User: What surface of the target, a cupin domain protein from Neisseriaceae, does this antibody Fv cover?

Target: MKNIKIQLFAILISLSAAAAPAAETAQGTGKVFEGENYTVIRETLPKGKEIPRHNHPGHTLLVTQTKGRSVFLFDGGKRQELRPGSVLKADGSEYVAIKITADSEFVIVLVKDGAR

Starting antibody: VH: QVQLVESGGGVVRPGRSLRLSCAASGFTFSSYDMNWVRQAPGKGLEWVAYIRSNRSKKYYRDSVKGRFTISRDDSKNTLYLQMNSLRTEDTAVYYCARLSPMKLPDGVNVVSIEVWGLGTTVTVSS VL: DIVMTQSPLSLSVTPGEPASISCRSSQSVQELDDYSDLDWYLQKPGHSPQLLIYLASHRASGVPDRFSGSGSGTEYTLKISRVEAEDVGVYYCMQTFQPRYTFGQGTKLEIK

Predicted structure:
């Protein structure tokens, strides 16, 4: 089984680009779009995968579950179960841990807070 | 080079106040959660207070709650601890400490207290 | 608050011999099946604390592989496979499972 790396802060530096098309799509896994103030990541995680307590300082976290089932654990005993179609918004400064309870796919967007 | 430098310690009588400062450099201070940790002479480490990077949450050990206030000024890259109604049991070296991202082998980032200052000494005696 | 209890509070070790330090929490600090919010620190004489192990079992950067951590639930262990003179100091466990964070009392390690 291949090791899957989860890189929520891997690269926030955009490359210089030609004039952007009117619309773009992506189907691959990993960082699929990167703008000046946002990063879009598509992730696939197997049942039983756990992501220990972490946060995303300086960002707003947006997660759409597109397949499977997961549980997001926040401080204070707060839990959010995600199913296909669920959209989670969280303050990136909050700590979160994640348990994948069925083979899951996500679209994750990190938006810089107050970026100027 | 990431650095935390505490100041503002001294000798005071019980019931008085002190304000500790921690000057941060070498990193984007506004992006990090910060802590104060203390150590009484000859004793162990004792966590004192925490402040979130956006100031939305503050936590205190029970014995200082209501007397101590943690705050931060991101424009000055400085963490503060206002200590009121000081008691002899508050005598300690006070450390400023940063929660840092730590990378697991699979690339997942987690956080732990990793960067420490050198400490500043507070002595409360009559 | 979660009380962290270390044992022993002091130990003397012949260089090259193993050492083991236990940390017990008053309630589980295990947030996930594979991850516990338990860190280990070393404070060498005259120095600030330094992080050794995070999440019960992961070595911080630059920490020699003779240090290892294990445990789950309420019981955690730090092991040093071969103690060296540079390992002298006080070892602390700390839970980050919930604010307010708490340290163990410390374990002083000395060389015989």
């Amino acid at each position: 089984m291949k090791n899957i790396k989860i890189q929520l802060f891997a690269i926030l530096i955009s490359l210089s680009a030609a004039a952007a098309p009117a619309a773009e799509t992506a189907q691959g896994t990993g960082k699929v779009f990167e703008g000046e103030n946002y990063t879009v990541i598509r992730e696939t995680l197997p049942k039983g995968k756990e992501i220990p307590r972490h946060n995303h300082p300086g960002h707003t976290l947006l997660v759409t579950q597109t397949k499977g089932r997961s549980v997001f654990l926040f401080d204070g005993g707060k839990r959010q179960e995600l199913r296909p179609g669920s959209v989670l918004k969280a303050d990136g400064s909050e700590y979160v841990a994640i348990k994948i309870t069925a083979d899951s796919e996500f679209v994750i967007v990190l938006v810089k807070d107050g970026a100027r | 080079q990431v650095q935390l430098v505490e100041s503002g310690g001294g000798v005071v009588r019980p019931g008085r106040s002190l304000r500790l400062s921690c000057a941060a450099s070498g990193f984007t201070f506004s992006s990090y959660d910060m802590n104060w940790v203390r150590q009484a002479p000859g004793k162990g480490l004792e966590w004192v207070a925490y402040i979130r990077s956006n100031r939305s949450k503050k936590y205190y050990r029970d014995s200082v709650k209501g007397r101590f206030t943690i705050s931060r000024d991101d424009s000055k890259n400085t963490l503060y601890l206002q200590m009121n109604s000081l008691r002899t049991e508050d005598t300690a070296v006070y450390y400023c400490a940063r929660l840092s991202p730590m990378k697991l082998p699979d690339g997942v980032n987690v956080v732990s207290i990793e960067v420490w200052g050198l400490g500043t000494t507070v002595t409360v005696s009559s | 608050d979660i009380v962290m209890t270390q044992s022993p509070l002091s130990l003397s070790v012949t260089p090259g011999e193993p050492a083991s330090i236990s940390c017990r929490s008053s309630q589980s600090v295990q947030e996930l099946d594979d991850y516990s919010d338990l860190d280990w620190y070393l404070q060498k004489p005259g120095h600030s604390p330094q992080l050794l192990i995070y999440l019960a079992s992961h070595r911080a950067s630059g920490v020699p592989d003779r240090f290892s951590g294990s445990g789950s639930g309420t019981e955690y262990t730090l092991k040093i496979s071969r103690v060296e003179a540079e390992d002298v100091g006080v070892y602390y466990c700390m839970q980050t499972f919930q604010p307010r964070y708490t340290f163990g009392q410390g374990t002083k390690l000395e060389i015989k």

Reply: It mainly covers two stretches of strand and loop, Lys49 to Gly58 and Asp91 to Lys99, where charged side chains lie among Ile51, Pro52, Tyr95 and Ala97. Numbering is sequential along each chain rather than by an antibody scheme. All structures and binding effects here are inferred by computation, not observed. Each trial is compared with the reference, the best design so far.

User: What does heavy-chain N54T do?

Reply: The modelled interaction gets weaker. Asn54, in CDR-H2, hydrogen bonds to target Ser93. Threonine is shorter and branched, so it may not reach as well, but the variant has no reliable predicted placement to confirm that.

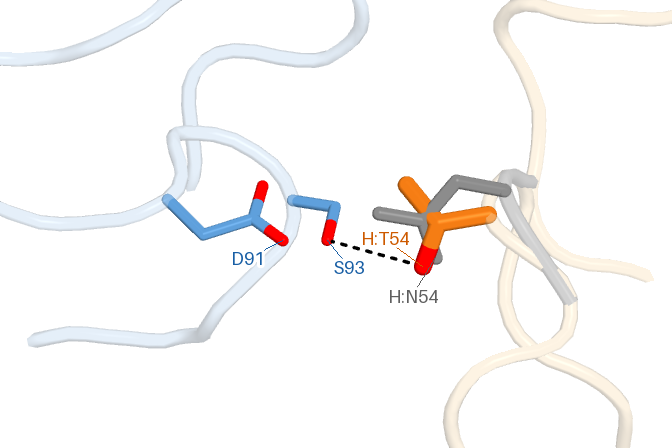
Heavy-chain N54T is shown with the old side chain in gray, the new one in orange, and target Asp91 and Ser93 in blue. These views use one predicted model apiece and draw its polar contacts as dashes; a bond that most other predictions lack is treated as absent in the text.

User: And heavy-chain K57F, in the same loop?

Reply: It makes the modelled interaction much weaker. Lys57 only grazes target Glu94, and the variant cannot be placed with confidence. Losing a positive charge near that acid may matter, though so faint a contact hardly explains the size of the loss.

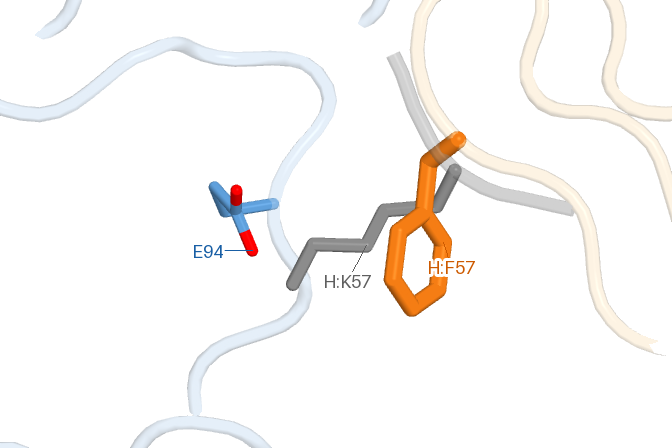
Heavy-chain K57F is overlaid on the reference pose beside target Glu94.

User: How does heavy-chain D33W fare?

Reply: The modelled interaction becomes far weaker. Asp33, in CDR-H1, hydrogen bonds to target Tyr95. Tryptophan cannot accept such a bond as a carboxylate does and needs much more room. Either could hurt, but the new geometry is uncertain.

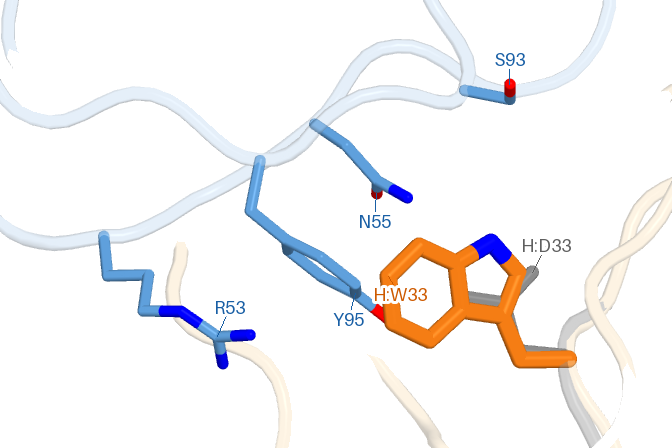
Heavy-chain D33W is overlaid on the reference pose among target Arg53, Asn55, Ser93 and Tyr95.

User: What about light-chain Y101W?

Reply: The modelled interaction is about the same, so tyrosine stays. Either ring at this CDR-L3 position just brushes target Arg53, suggesting that the extra aromatic surface finds little to cover.

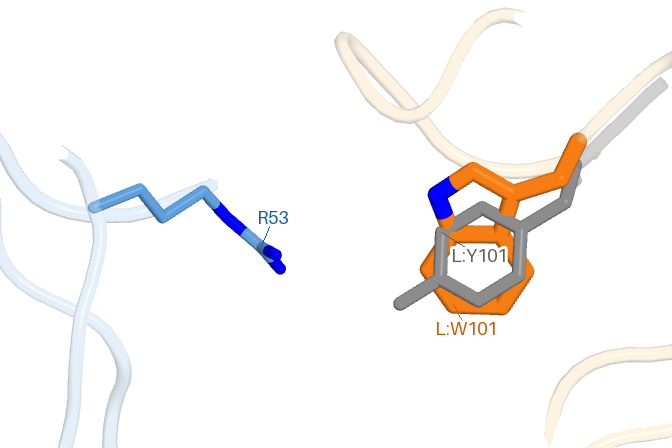
Light-chain Y101W appears beside target Arg53.

User: What happens with heavy-chain R52H?

Reply: A much weaker modelled interaction results. Arg52, in CDR-H2, forms salt bridges with target Asp75 and Glu94 and rests against Ser93 and Glu94. The variant has no dependable pose, but histidine, shorter and mostly neutral, probably cannot replace that pairing of charges.

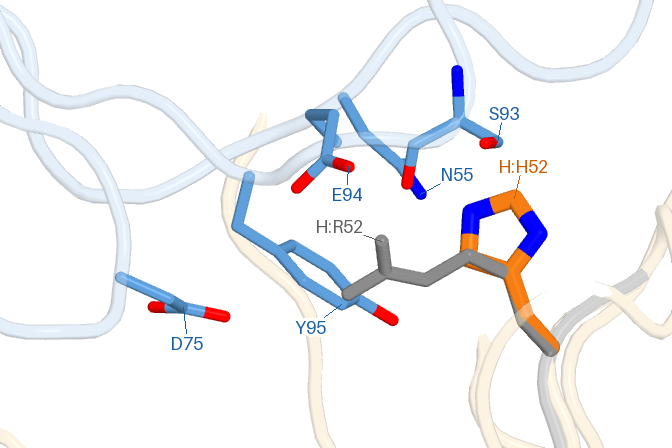
Heavy-chain R52H is overlaid on the reference pose near target Asp75, Ser93 and Glu94.

User: And its neighbour, heavy-chain S53Y?

Reply: The modelled interaction gets stronger, and this variant becomes the reference. Serine scarcely reaches target Pro57. Tyrosine lies against target Pro57, Gly58 and Ser93 and hydrogen bonds to the Gly58 backbone. A broad ring with a polar tip seems well suited to these loops, where small side chains leave the backbone accessible.

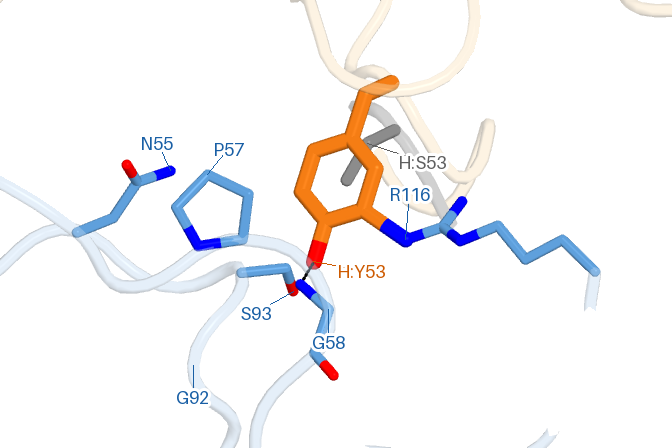
Heavy-chain S53Y is shown with target residues including Pro57, Gly58 and Ser93.

User: On that background, what does heavy-chain R52T do?

Reply: It leaves the modelled interaction far weaker. In this reference, Arg52 presses against target Ser93, hydrogen bonds to its backbone and makes a salt bridge with Glu94. The threonine variant's placement is unreliable. Both replacements tried here lack arginine's reach and steady positive charge, a plausible common cause.

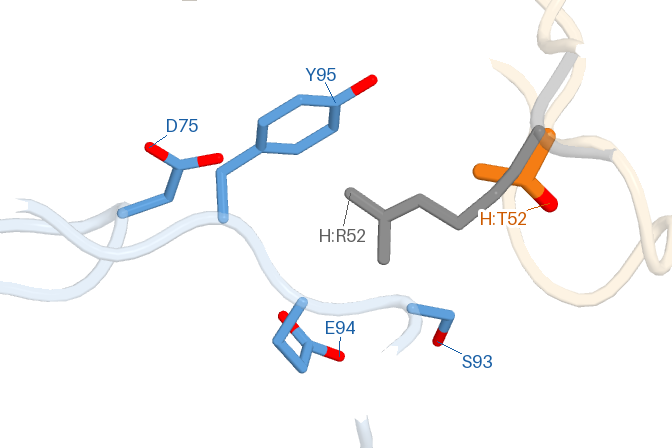
Heavy-chain R52T is overlaid on the reference pose near target Asp75, Ser93, Glu94 and Tyr95.

User: What comes of heavy-chain N109L, in CDR-H3?

Reply: The modelled interaction gets much weaker. Asn109 makes only glancing contact with target His54, and no trustworthy pose emerges for leucine, so the contacts do not explain it. The polar amide might help shape the loop.

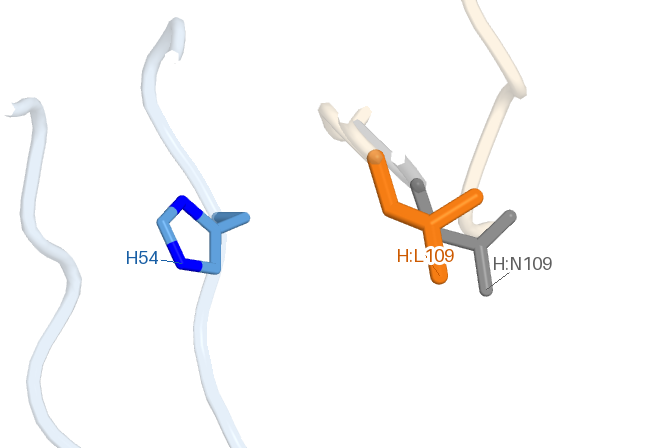
Heavy-chain N109L is overlaid on the reference pose beside target His54.

User: And heavy-chain D106E?

Reply: There is little change in the modelled interaction, and Asp106 stays. Both acids form a salt bridge from CDR-H3 to target Lys49. The longer glutamate also leans against that lysine, without evident benefit, so the pairing seems to tolerate either length.

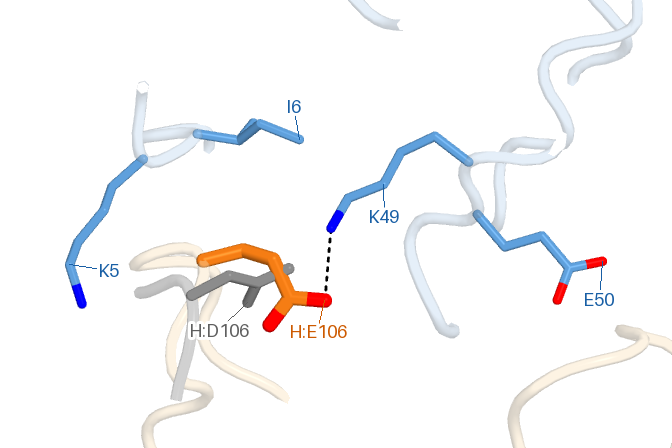
Heavy-chain D106E is shown with target Lys5, Ile6, Lys49 and Glu50.

User: What does the charge reversal light-chain D33K do?

Reply: It makes the modelled interaction stronger and is carried forward. In CDR-L1, Asp33 hydrogen bonds through its backbone to target Glu50, but holds a negative charge close to that acid. Lysine keeps the bond, packs against Glu50 and hydrogen bonds to the target Gly48 backbone. Light-chain Glu31 also gains a salt bridge with target Arg79. Relief of charge repulsion probably contributes.

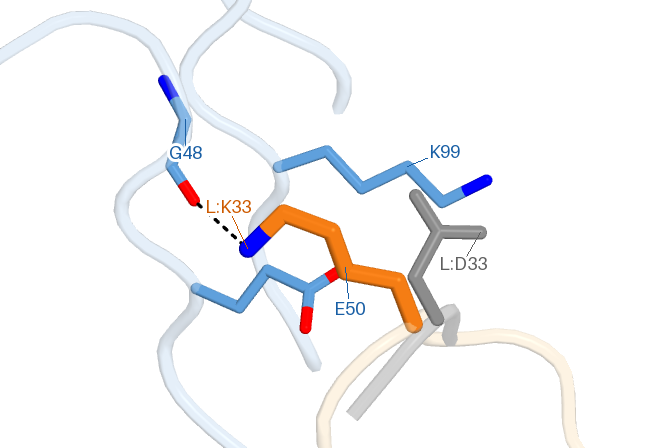
Light-chain D33K appears with target Gly48, Glu50 and Lys99.

User: How about heavy-chain L104H?

Reply: The modelled interaction grows stronger, giving a new reference. Leucine and histidine both sit against target Pro52, and the gains appear elsewhere in CDR-H3. Heavy-chain Asp106 now meets target Ile51, while heavy-chain Asn109 forms hydrogen bonds with target Asn55, including a link between backbones. Histidine may favor a loop shape that fits the target more closely.

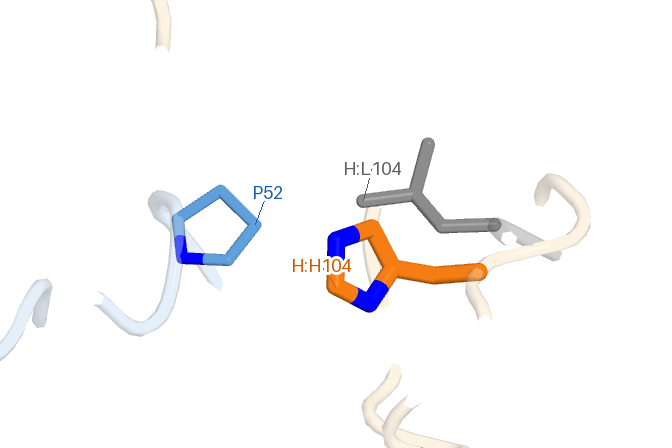
Heavy-chain L104H is shown beside target Pro52.

User: What if that position then changes by heavy-chain H104V?

Reply: The modelled interaction gets weaker, so histidine stays. Valine hardly reaches target Pro52, and the bonds between heavy-chain Asn109 and target Asn55 disappear. Leucine lacks those bonds too, which suggests that histidine's shape or polarity supports the loop in a way these aliphatic side chains do not.

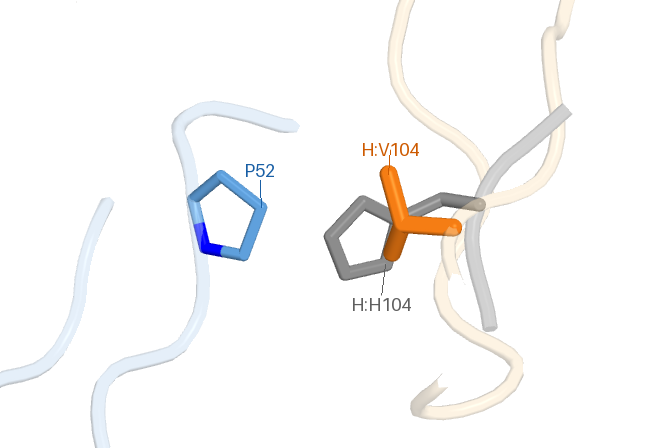
Heavy-chain H104V is shown beside target Pro52.

User: What does heavy-chain Y53S, restoring the starting residue, do?

Reply: It yields a weaker modelled interaction, and Tyr53 is retained. Serine only skims target Pro57 and Ser93 and loses the bond to the Gly58 backbone. Heavy-chain Arg52 and Asn109 also lose their hydrogen bonds to target Ser93 and Asn55, respectively. A new bond from heavy-chain Asn54 to target Asp91 apparently cannot compensate. The tyrosine seems to support contacts beyond its own.

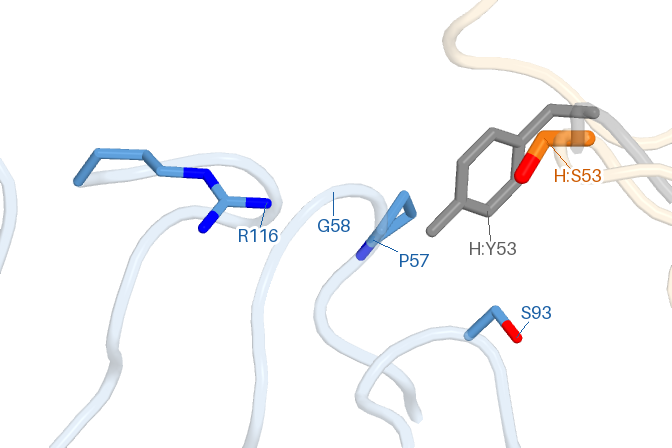
Heavy-chain Y53S appears with target Pro57, Gly58, Ser93 and Arg116.

User: How does the trial of heavy-chain V110Q turn out?

Reply: The modelled interaction is much weaker. Val110, in CDR-H3, rests on target Pro52, whereas glutamine merely grazes target Arg53. Heavy-chain His104 and Asp106 lose their packing on target Pro52 and Ile51, and heavy-chain Asn109 loses its backbone bond to target Asn55. A longer, polar side chain probably unsettles the loop's fit.

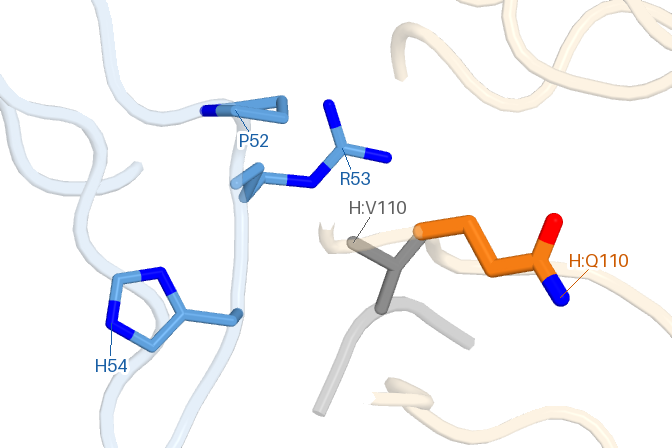
Heavy-chain V110Q is shown with target Pro52, Arg53 and His54.

User: And heavy-chain V108T?

Reply: This mutation also makes the modelled interaction far weaker. Val108 nestles against target Ile51 and His54, while threonine meets Pro52 instead. The same neighbouring CDR-H3 contacts vanish as in the previous trial. Threonine is nearly valine's size, with a hydroxyl replacing a methyl, so the likely problem is polarity at a spot suited to nonpolar packing.

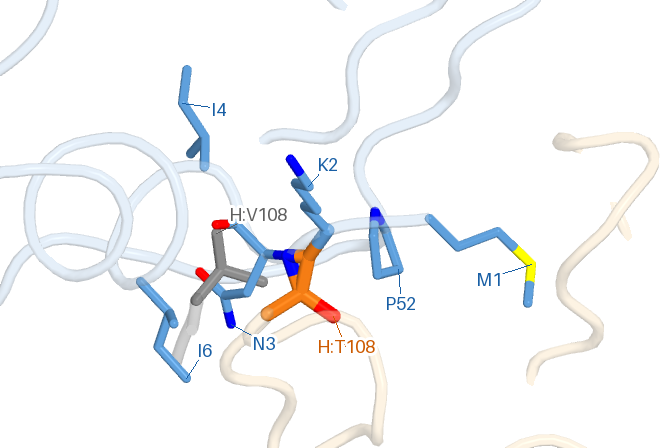
Heavy-chain V108T is shown with the reference antibody overlaid on the new pose, near target residues including Ile4, Ile6 and Pro52.

User: What does light-chain E31L do?

Reply: The modelled interaction gets stronger, and the mutation joins the reference. Glu31, in CDR-L1, lies against target Leu73 and forms a salt bridge with Arg79. Leucine instead packs against target Arg53 and Ala97. Some contacts go: heavy-chain Asp106 leaves target Ile51, and light-chain Lys33 loses its bond to target Gly48 and its packing on Glu50. Nonpolar contact with alanine and arginine's hydrocarbon stem may outweigh these losses.

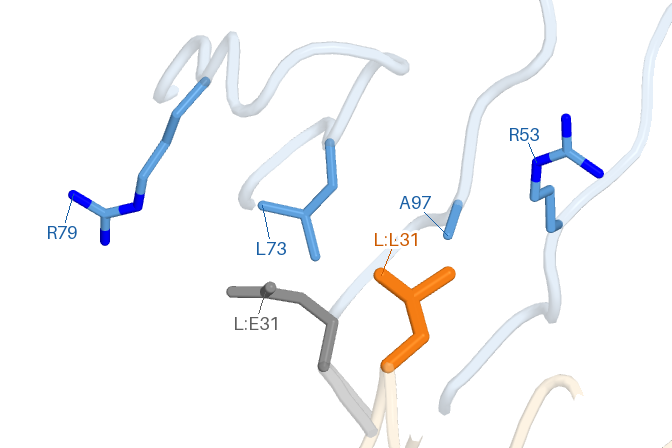
Light-chain E31L appears with target Arg53, Leu73, Arg79 and Ala97.

User: And light-chain D37E?

Reply: The modelled interaction is essentially unchanged, so Asp37 stays in CDR-L1. Glutamate packs against target Arg53, which aspartate only brushes, and heavy-chain Asp106 and Val110 regain contact with target Ile51 and Pro52, respectively. Extra contacts do not necessarily improve predicted binding.

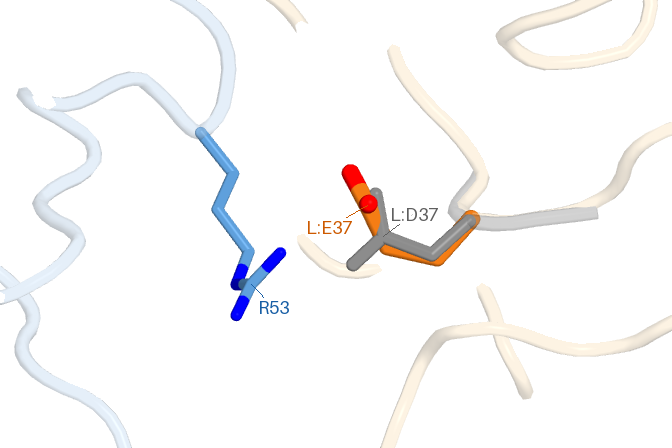
Light-chain D37E is shown beside target Arg53.

User: Which design ranks highest overall?

Reply: The one carrying heavy-chain S53Y and L104H with light-chain E31L and D33K. Its modelled interaction is much stronger than the starting antibody's, and its interface is predicted with confidence.

Its sequence is: VH: QVQLVESGGGVVRPGRSLRLSCAASGFTFSSYDMNWVRQAPGKGLEWVAYIRYNRSKKYYRDSVKGRFTISRDDSKNTLYLQMNSLRTEDTAVYYCARLSPMKHPDGVNVVSIEVWGLGTTVTVSS VL: DIVMTQSPLSLSVTPGEPASISCRSSQSVQLLKDYSDLDWYLQKPGHSPQLLIYLASHRASGVPDRFSGSGSGTEYTLKISRVEAEDVGVYYCMQTFQPRYTFGQGTKLEIK

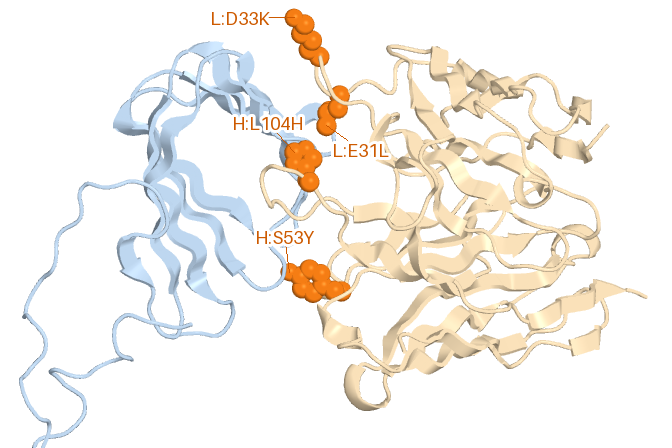
The whole final complex shows the target in pale blue and the antibody in pale orange, with side chains that differ from the start as orange spheres.

User: What does this target want from a binder?

Reply: Along the target's loops, the predictions favor well-placed polar groups and an aromatic ring. Heavy-chain Arg52 supplies a long positive side chain for target Glu94, joined in the final design by heavy-chain Lys57. Heavy-chain Asp33 and Asn54 hydrogen bond to target Tyr95 and Ser93, while heavy-chain Tyr53 covers target Pro57 and reaches the Gly58 backbone.

In heavy-chain CDR-H3, they favor histidine at 104 against target Pro52, compact nonpolar valines at 108 and 110, and asparagine at 109 for target Asn55. Either acid at heavy-chain 106 serves target Lys49. In the light chain, they favor leucine at 31 against target Arg53 and Ala97, and lysine over aspartate at 33 beside target Glu50.

The predictions argue against shorter, neutral replacements for heavy-chain Arg52, small side chains at heavy-chain 53 or 104, bulky aromatics at heavy-chain 33 or 57, and polar replacements for those valines. They also disfavor threonine at heavy-chain 54 and leucine at heavy-chain 109. Packing around target Ile51 and Pro52 appears to depend on the fit of the whole CDR-H3 loop, so the predictions favor mutations that preserve it.